Editing a nanobody against a Methyloversatilis DUF4376 domain-containing protein

Target, the DUF4376 domain-containing protein from Methyloversatilis: MGILYSAETGGFYLTRVHGDSIPQDAVNITADEHVSLLSGMSSGLRIVPGDGGVPLLQSPDEASIDELRGRKMLEIEQARDAAIVGGFDFNGTRFDSDAKSIQRINGAVTLSLLNPAFETDWITFDNSLVTLNATQLAGLGVAAGLHEKAQIFRARQLKDQALAATTREQLAAITW

Starting nanobody, numbered sequentially along its chain: EVQLVESGGGLVQAGGSLRLSCVASGISYDLLAMAWYRQPPGNERDWVATIVLDITLYADSVKGRFTVSRDNAKNTLYLQMNSLEPEDTATYYCWDPIARIWGQGTLVTVSS

Predicted starting complex, target first:
Amino acid sequence: MGILYSAETGGFYLTRVHGDSIPQDAVNITADEHVSLLSGMSSGLRIVPGDGGVPLLQSPDEASIDELRGRKMLEIEQARDAAIVGGFDFNGTRFDSDAKSIQRINGAVTLSLLNPAFETDWITFDNSLVTLNATQLAGLGVAAGLHEKAQIFRARQLKDQALAATTREQLAAITW
Amino acid sequence: EVQLVESGGGLVQAGGSLRLSCVASGISYDLLAMAWYRQPPGNERDWVATIVLDITLYADSVKGRFTVSRDNAKNTLYLQMNSLEPEDTATYYCWDPIARIWGQGTLVTVSS
Repeated sequence: MGILYSAETGGFYLTRVHGDSIPQDAVNITADEHVSLLSGMSSGLRIVPGDGGVPLLQSPDEASIDELRGRKMLEIEQARDAAIVGGFDFNGTRFDSDAKSIQRINGAVTLSLLNPAFETDWITFDNSLVTLNATQLAGLGVAAGLHEKAQIFRARQLKDQALAATTREQLAAITW
Repeated sequence: EVQLVESGGGLVQAGGSLRLSCVASGISYDLLAMAWYRQPPGNERDWVATIVLDITLYADSVKGRFTVSRDNAKNTLYLQMNSLEPEDTATYYCWDPIARIWGQGTLVTVSS
């Protein structure tokens, strides 16, 4: 059974399973090497590409500041995306903010602009039922937009801090 | 660090008026989405009023008597409370739903 590591993707591949889907840069490793790498990961080490794309175990303390910055940037982006879809508070209730829910909010706002007497029942984040009139729907749509904007700009501010950081301690201090 | 500080509470007779203020500090964004809540003695916090951009919304129990407003130049949220009733007795809190931060509260007591 052939086992390969791709430095490009950071993934392990099996000849029997992945076939032609194996990245072109992938290098062969032994079963013993694969087991050793996975064991190191479970004890807190990380796998990095070495010379010739060969996978190596590295202590987290050995990562370069540029590698740590890159990881921090990704963490911030993931936190932003989770916060955007994680719901928001409005009028004492919490509302869903996933993409489908935002589309439904926008559609309901549009209907309320055409009919000031428009009302609709709404299922909230906690599965409770509320009735929203046109003014409440307009406020809800604005709140949803401000929620998304705030998360985007919070992420931008944190990413700017990560780009300016010159020490490992400064990077570590940046949290969502 | 965002901090919200309410003021303007006190003892008032039924039928009277009070104006509450909430001063915000440490905010890196405009006060475009803010709310007032109140906690009557021995009860949970209840939503009172919301302001988002130019839209104001009120709980049915205060509609027509309370007015929420904002002065962005002063980073201040206001709640004008008119025609006060004993049932309005509560600790009033301002709420920033974006930062998810409460103020420390200001007590309003409305006597018969």

All structures and outcomes here were predicted by computation, and none was checked by experiment.

The first mutant was Leu32Met/Val52Leu. The binder's Leu32, in CDR1, lay against target Leu146, and its Val52, in CDR2, against target Gly139 and Val142. Relative to the starting design, the mutant was predicted to bind far worse. No reliable pose emerged. Both replacements stayed hydrophobic but reached farther, perhaps too far for a close fit against the target helix.

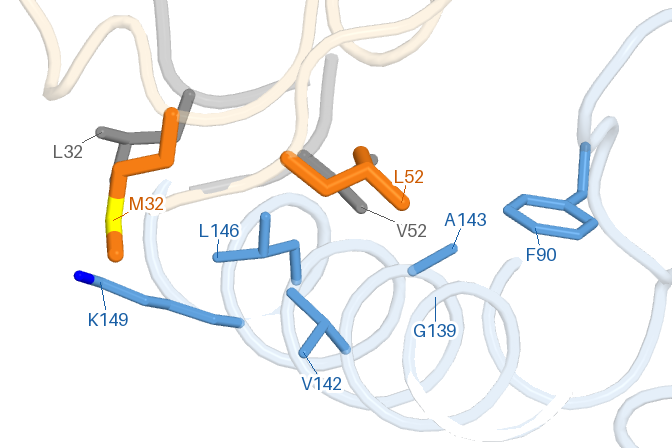
Leu32Met/Val52Leu, with old side chains gray, new ones orange and target residues, including Gly139, Val142 and Leu146, blue. Dashes in these pictures mark polar contacts in a single prediction; a bond that most other predictions lack is treated as absent in the text.

The starting design, still the incumbent, next received Leu53Gly/Leu57Ser in CDR2. Leu53 had touched target Val142, and Leu57 target Phe90, Thr135 and Gln136. The computed outcome was a steep decline in binding. The binder could not be placed with confidence, plausibly because so much nonpolar surface was gone.

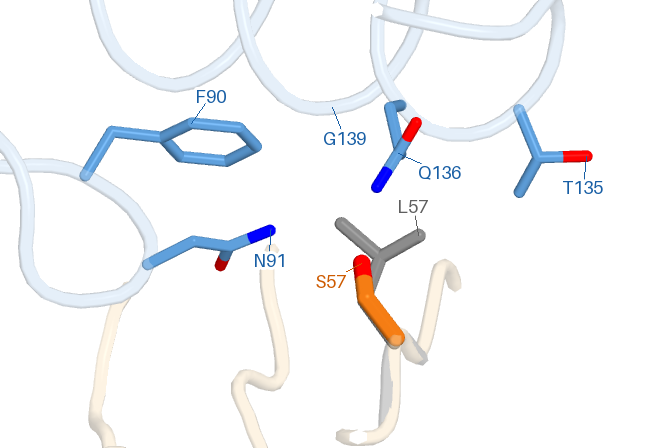
Leu57Ser, laid onto the earlier pose near target Phe90, Thr135 and Gln136.

Val52Ile/Leu57Glu enlarged the residue facing target Gly139 and Val142 and put a charge on the one facing Phe90. Carrying both edits, the binder was heavily impaired in predicted binding. Its pose was uncertain. Crowding at 52 or burial of a carboxylate at 57 could have been responsible.

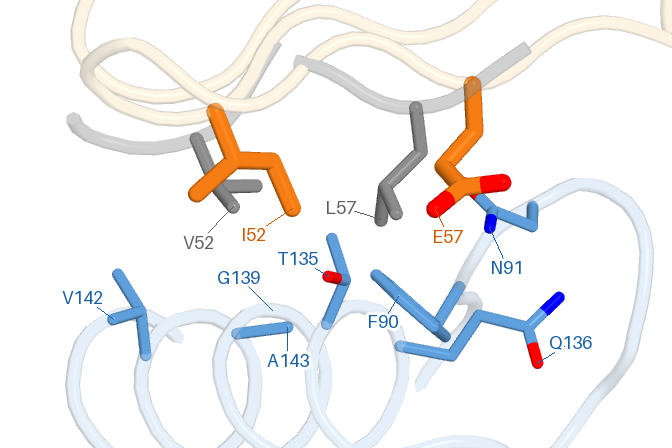
Val52Ile/Leu57Glu near target Phe90, Gly139 and Val142.

Ser28His/Ile55Thr changed a CDR1 serine that grazed target Gln157 and a CDR2 isoleucine resting on target Ala138 and Gly139. Against the incumbent, it was expected to bind far worse. No dependable complex was found. The smaller, more polar threonine may have covered the helix poorly, though the histidine could also have contributed.

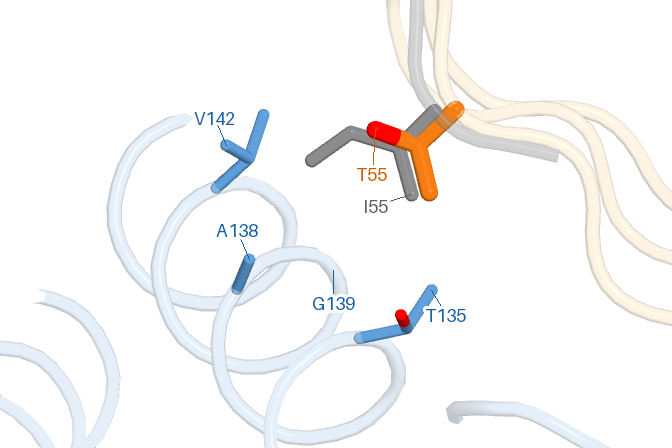
Ile55Thr near target Ala138 and Gly139.

The edit Thr50Pro replaced a CDR2 residue that hydrogen-bonded to target Asn91. The modelled result was a large drop in binding, with no trustworthy pose. Proline lacks both the hydroxyl and the backbone NH, so it may have broken a precise local fit.

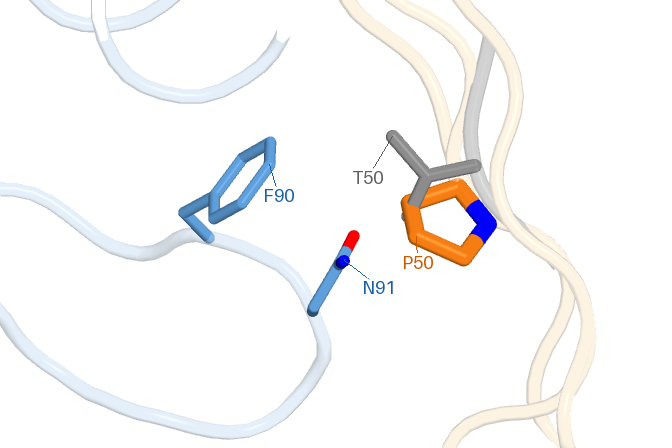
Thr50Pro, laid onto the earlier pose near target Phe90 and Asn91.

Val52Leu was then made alone, at the contact with target Gly139 and Val142. With it, the binder was predicted to be much weaker than the incumbent, and its placement was unresolved. This edit was therefore damaging even without Leu32Met. Glycine lets a partner approach a helix closely, and there was probably little room for more than valine.

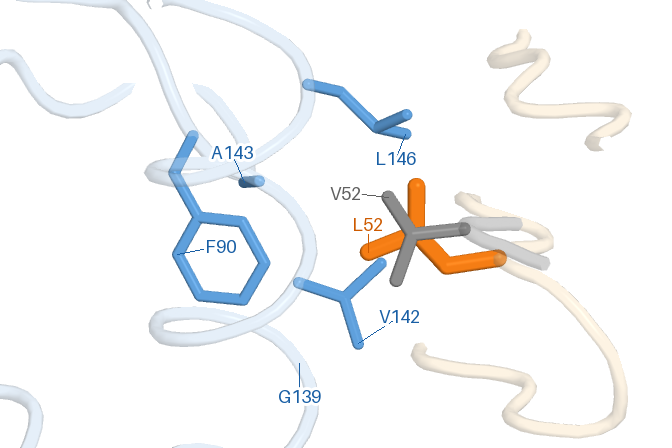
Val52Leu near target Gly139, Val142 and Ala143.

Ser28Thr/Ile55Leu revisited the binder's glancing contact with target Gln157 and its packing against Ala138 and Gly139. Relative to the incumbent, computed binding was far worse. There was no reliable pose to inspect. Leucine matches isoleucine in size and hydrophobicity, so branching at 55 may have mattered, but an effect at 28 could not be excluded.

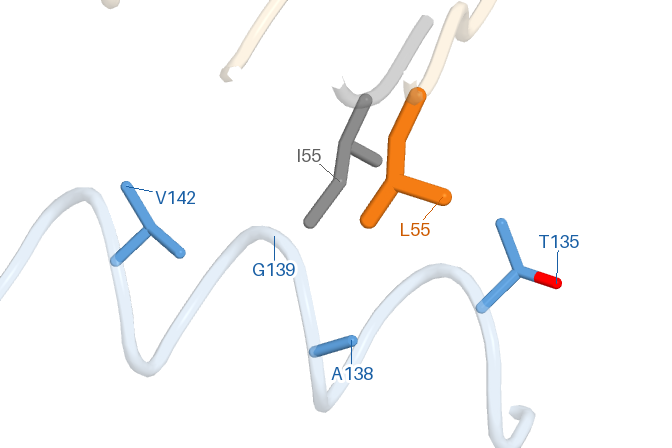
Ile55Leu near target Ala138 and Gly139.

Next came Ala33Phe/Ile98Glu. Ala33 in CDR1 only brushed target Leu146, while Ile98 in CDR3 lay against target Ala150. The predicted outcome was an improvement, and this mutant became the incumbent. Phe33 reached target Phe90 and Ala143, and Glu98 kept the Ala150 contact. The ring plausibly filled space that alanine had left empty, although neither edit was made alone.

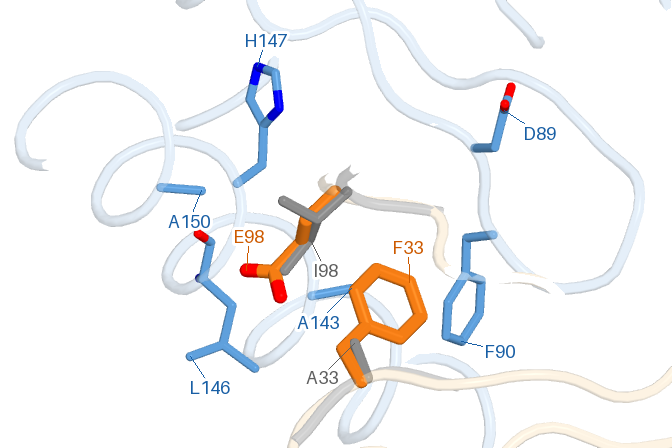
Ala33Phe/Ile98Glu near target Phe90, Ala143 and Ala150.

Arg100Gly removed a CDR3 side chain that formed a salt bridge with target Asp89 while sitting near the like charge of target Arg94. Carrying it, the binder was severely impaired in modelled binding. Gly100 made no stable contact, and the binder's framework Trp47 and CDR2 Leu57 came away from target Gly92 and Asn91, respectively. The salt bridge apparently outweighed any repulsion and may have steadied the neighbouring contacts.

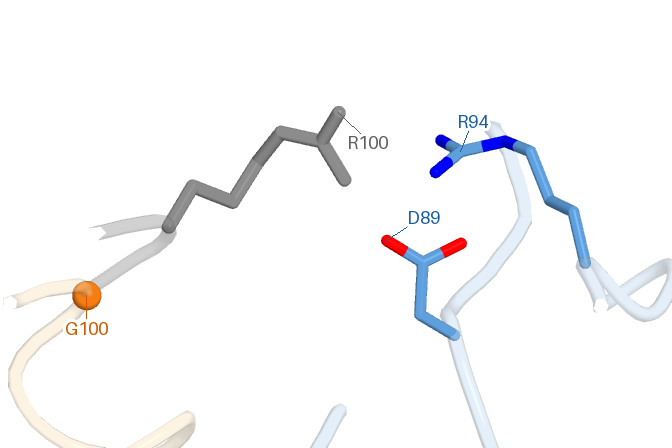
Arg100Gly near target Asp89 and Arg94.

Phe33Leu/Arg100Gln altered the ring touching target Phe90 and Ala143 and the arginine paired with Asp89. Compared with the incumbent, it was predicted to bind far worse. Leu33 touched target Ala143 and Leu146 but missed Phe90, Gln100 found no steady partner, and binder Ile55 lost target Gly139. Loss of the charge would fit both substitutions at 100, though the leucine may have added to the cost.

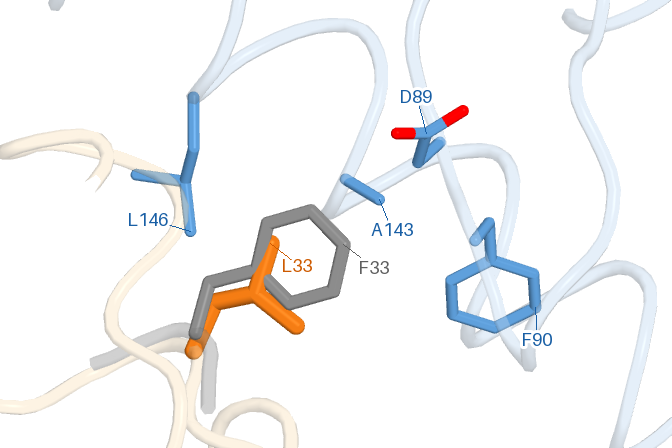
Phe33Leu near target Phe90, Ala143 and Leu146.

Phe33Ile swapped the same ring, against target Phe90 and Ala143, for a branched aliphatic chain. The outcome was a decline in computed binding. Ile33 kept both contacts and added target Leu146, but binder Val52 and Ile55 lost target Gly139, Leu57 lost target Asn91, and Arg100 came near the like charge of target Arg154. Branching next to the backbone may have nudged the binder out of position.

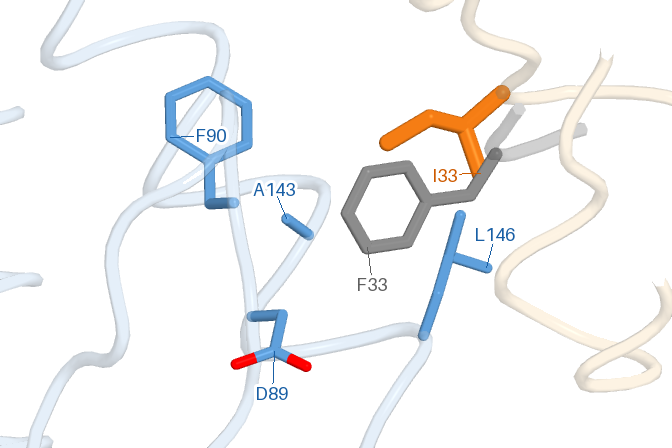
Phe33Ile near target Phe90, Ala143 and Leu146.

Leu57Phe enlarged the CDR2 residue lying on target Phe90, Asn91, Thr135 and Gln136. With this edit, the binder was improved in predicted binding and became the new incumbent. Phe57 retained those partners and reached target Gly139. Binder Ile55 lost Gly139, and framework Tyr37 lost its hydrogen bond to the backbone of target Gly92. A broad ring spanning the target's loop and helix seemed to more than repay those losses.

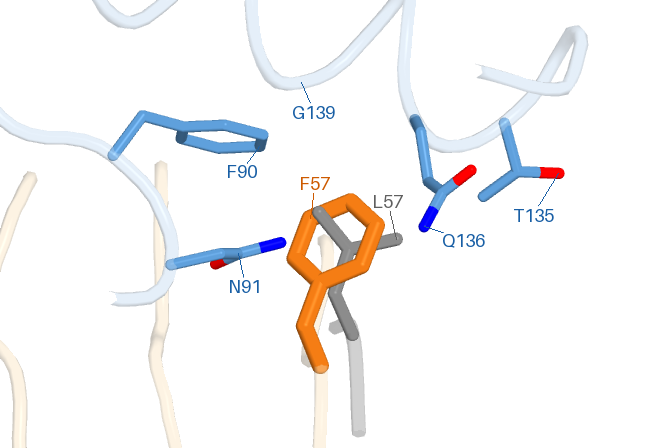
Leu57Phe near target Phe90, Asn91, Thr135, Gln136 and Gly139.

Trp95Arg/Glu98Ile changed CDR3 and restored the original residue at 98. Trp95 had scarcely reached target Asp89; Glu98 had touched target Leu146 and Ala150, with a hydrogen bond from its backbone to Gln151. Relative to the incumbent, the mutant was expected to bind better, and both edits were kept. Arg95 formed a salt bridge with target Asp89, and Ile98 settled against target Leu146 and His147. The charge pairing, the nonpolar packing or both could have supplied the gain.

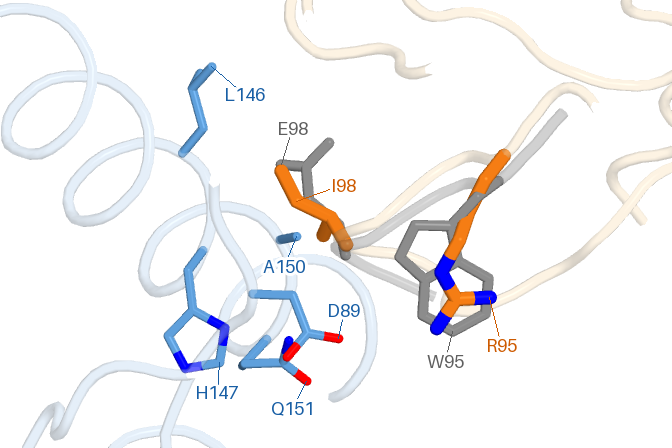
Trp95Arg/Glu98Ile near target Asp89, Leu146 and His147.

The edit Phe33Gln put an amide where the ring met target Phe90 and Ala143. The predicted outcome was little change, and the incumbent stayed. Gln33 hydrogen-bonded to the backbone of target Asp89, while binder Ile55 and Ile98 lost target Ala138 and His147, respectively. The new bond may have offset the lost packing, suggesting that a ring was not essential here.

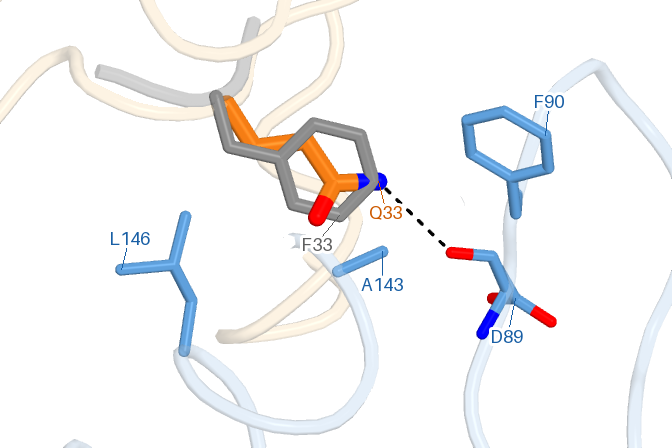
Phe33Gln near target Asp89, Phe90 and Ala143.

Phe33Lys placed a positive charge at that same contact with target Phe90 and Ala143. Carrying it, the binder was computed to bind far more weakly than the incumbent. No convincing pose was obtained. A site that accepted a neutral amide may have been too enclosed for a charged amine, which is costly to strip of water.

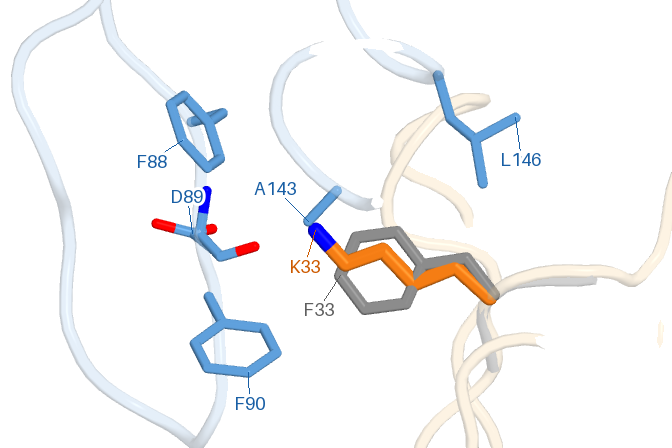
Phe33Lys, laid onto the earlier pose near target Asp89, Phe90 and Ala143.

Thr50Tyr replaced the binder's hydrogen-bonding partner for target Asn91 with an aromatic residue. Against the incumbent, it was predicted to bind far worse, and it could not be reliably positioned. Tyrosine has a hydroxyl too, but its ring probably carried that group past Asn91 and crowded the target loop.

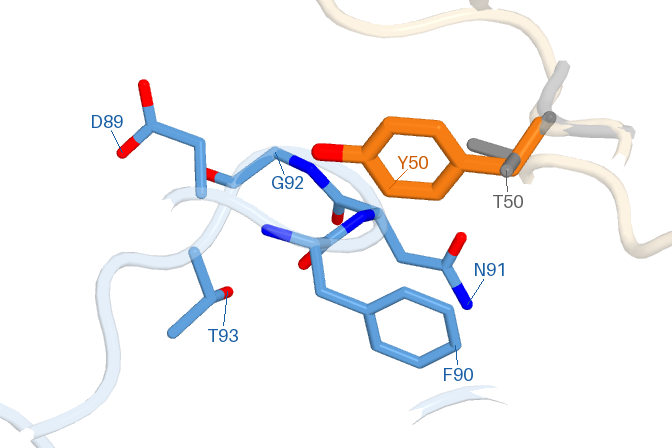
Thr50Tyr, laid onto the earlier pose near target Phe90, Asn91 and Gly92.

The best design overall carried Ala33Phe/Leu57Phe/Trp95Arg. It had a confidently modelled interface and was predicted to bind far better than the start.

Final sequence: EVQLVESGGGLVQAGGSLRLSCVASGISYDLLFMAWYRQPPGNERDWVATIVLDITFYADSVKGRFTVSRDNAKNTLYLQMNSLEPEDTATYYCRDPIARIWGQGTLVTVSS

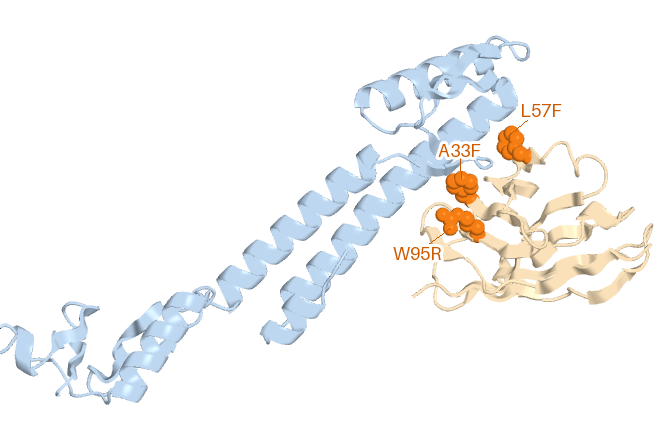
The final complex, with the target pale blue, the binder pale orange and side chains that differ from the start as orange spheres.

The predictions favored a binder that covered the target's helical face from Thr135 to His147 with nonpolar side chains while engaging the strand and loop from Asp89 to Gly92. On the binder, Phe33 and Phe57 bridged these two surfaces through target Phe90. The ring at 57 was the only gain shown by a lone edit, and glutamine served about as well as phenylalanine at 33. Binder Val52, Leu53, Ile55 and Ile98 supplied aliphatic packing along the helix, Trp47 lay against the loop, and the compact Thr50 hydrogen-bonded to target Asn91. The predictions also favored a CDR3 arginine paired with target Asp89, first at 100 and finally at 95.

They disfavored leucine at binder position 52, proline or tyrosine at 50, isoleucine or lysine at 33, and removal of the arginine partnering target Asp89. Isoleucine at 52, glycine at 53, threonine or leucine at 55, and serine or glutamate at 57 also looked risky, though each was seen only alongside another edit.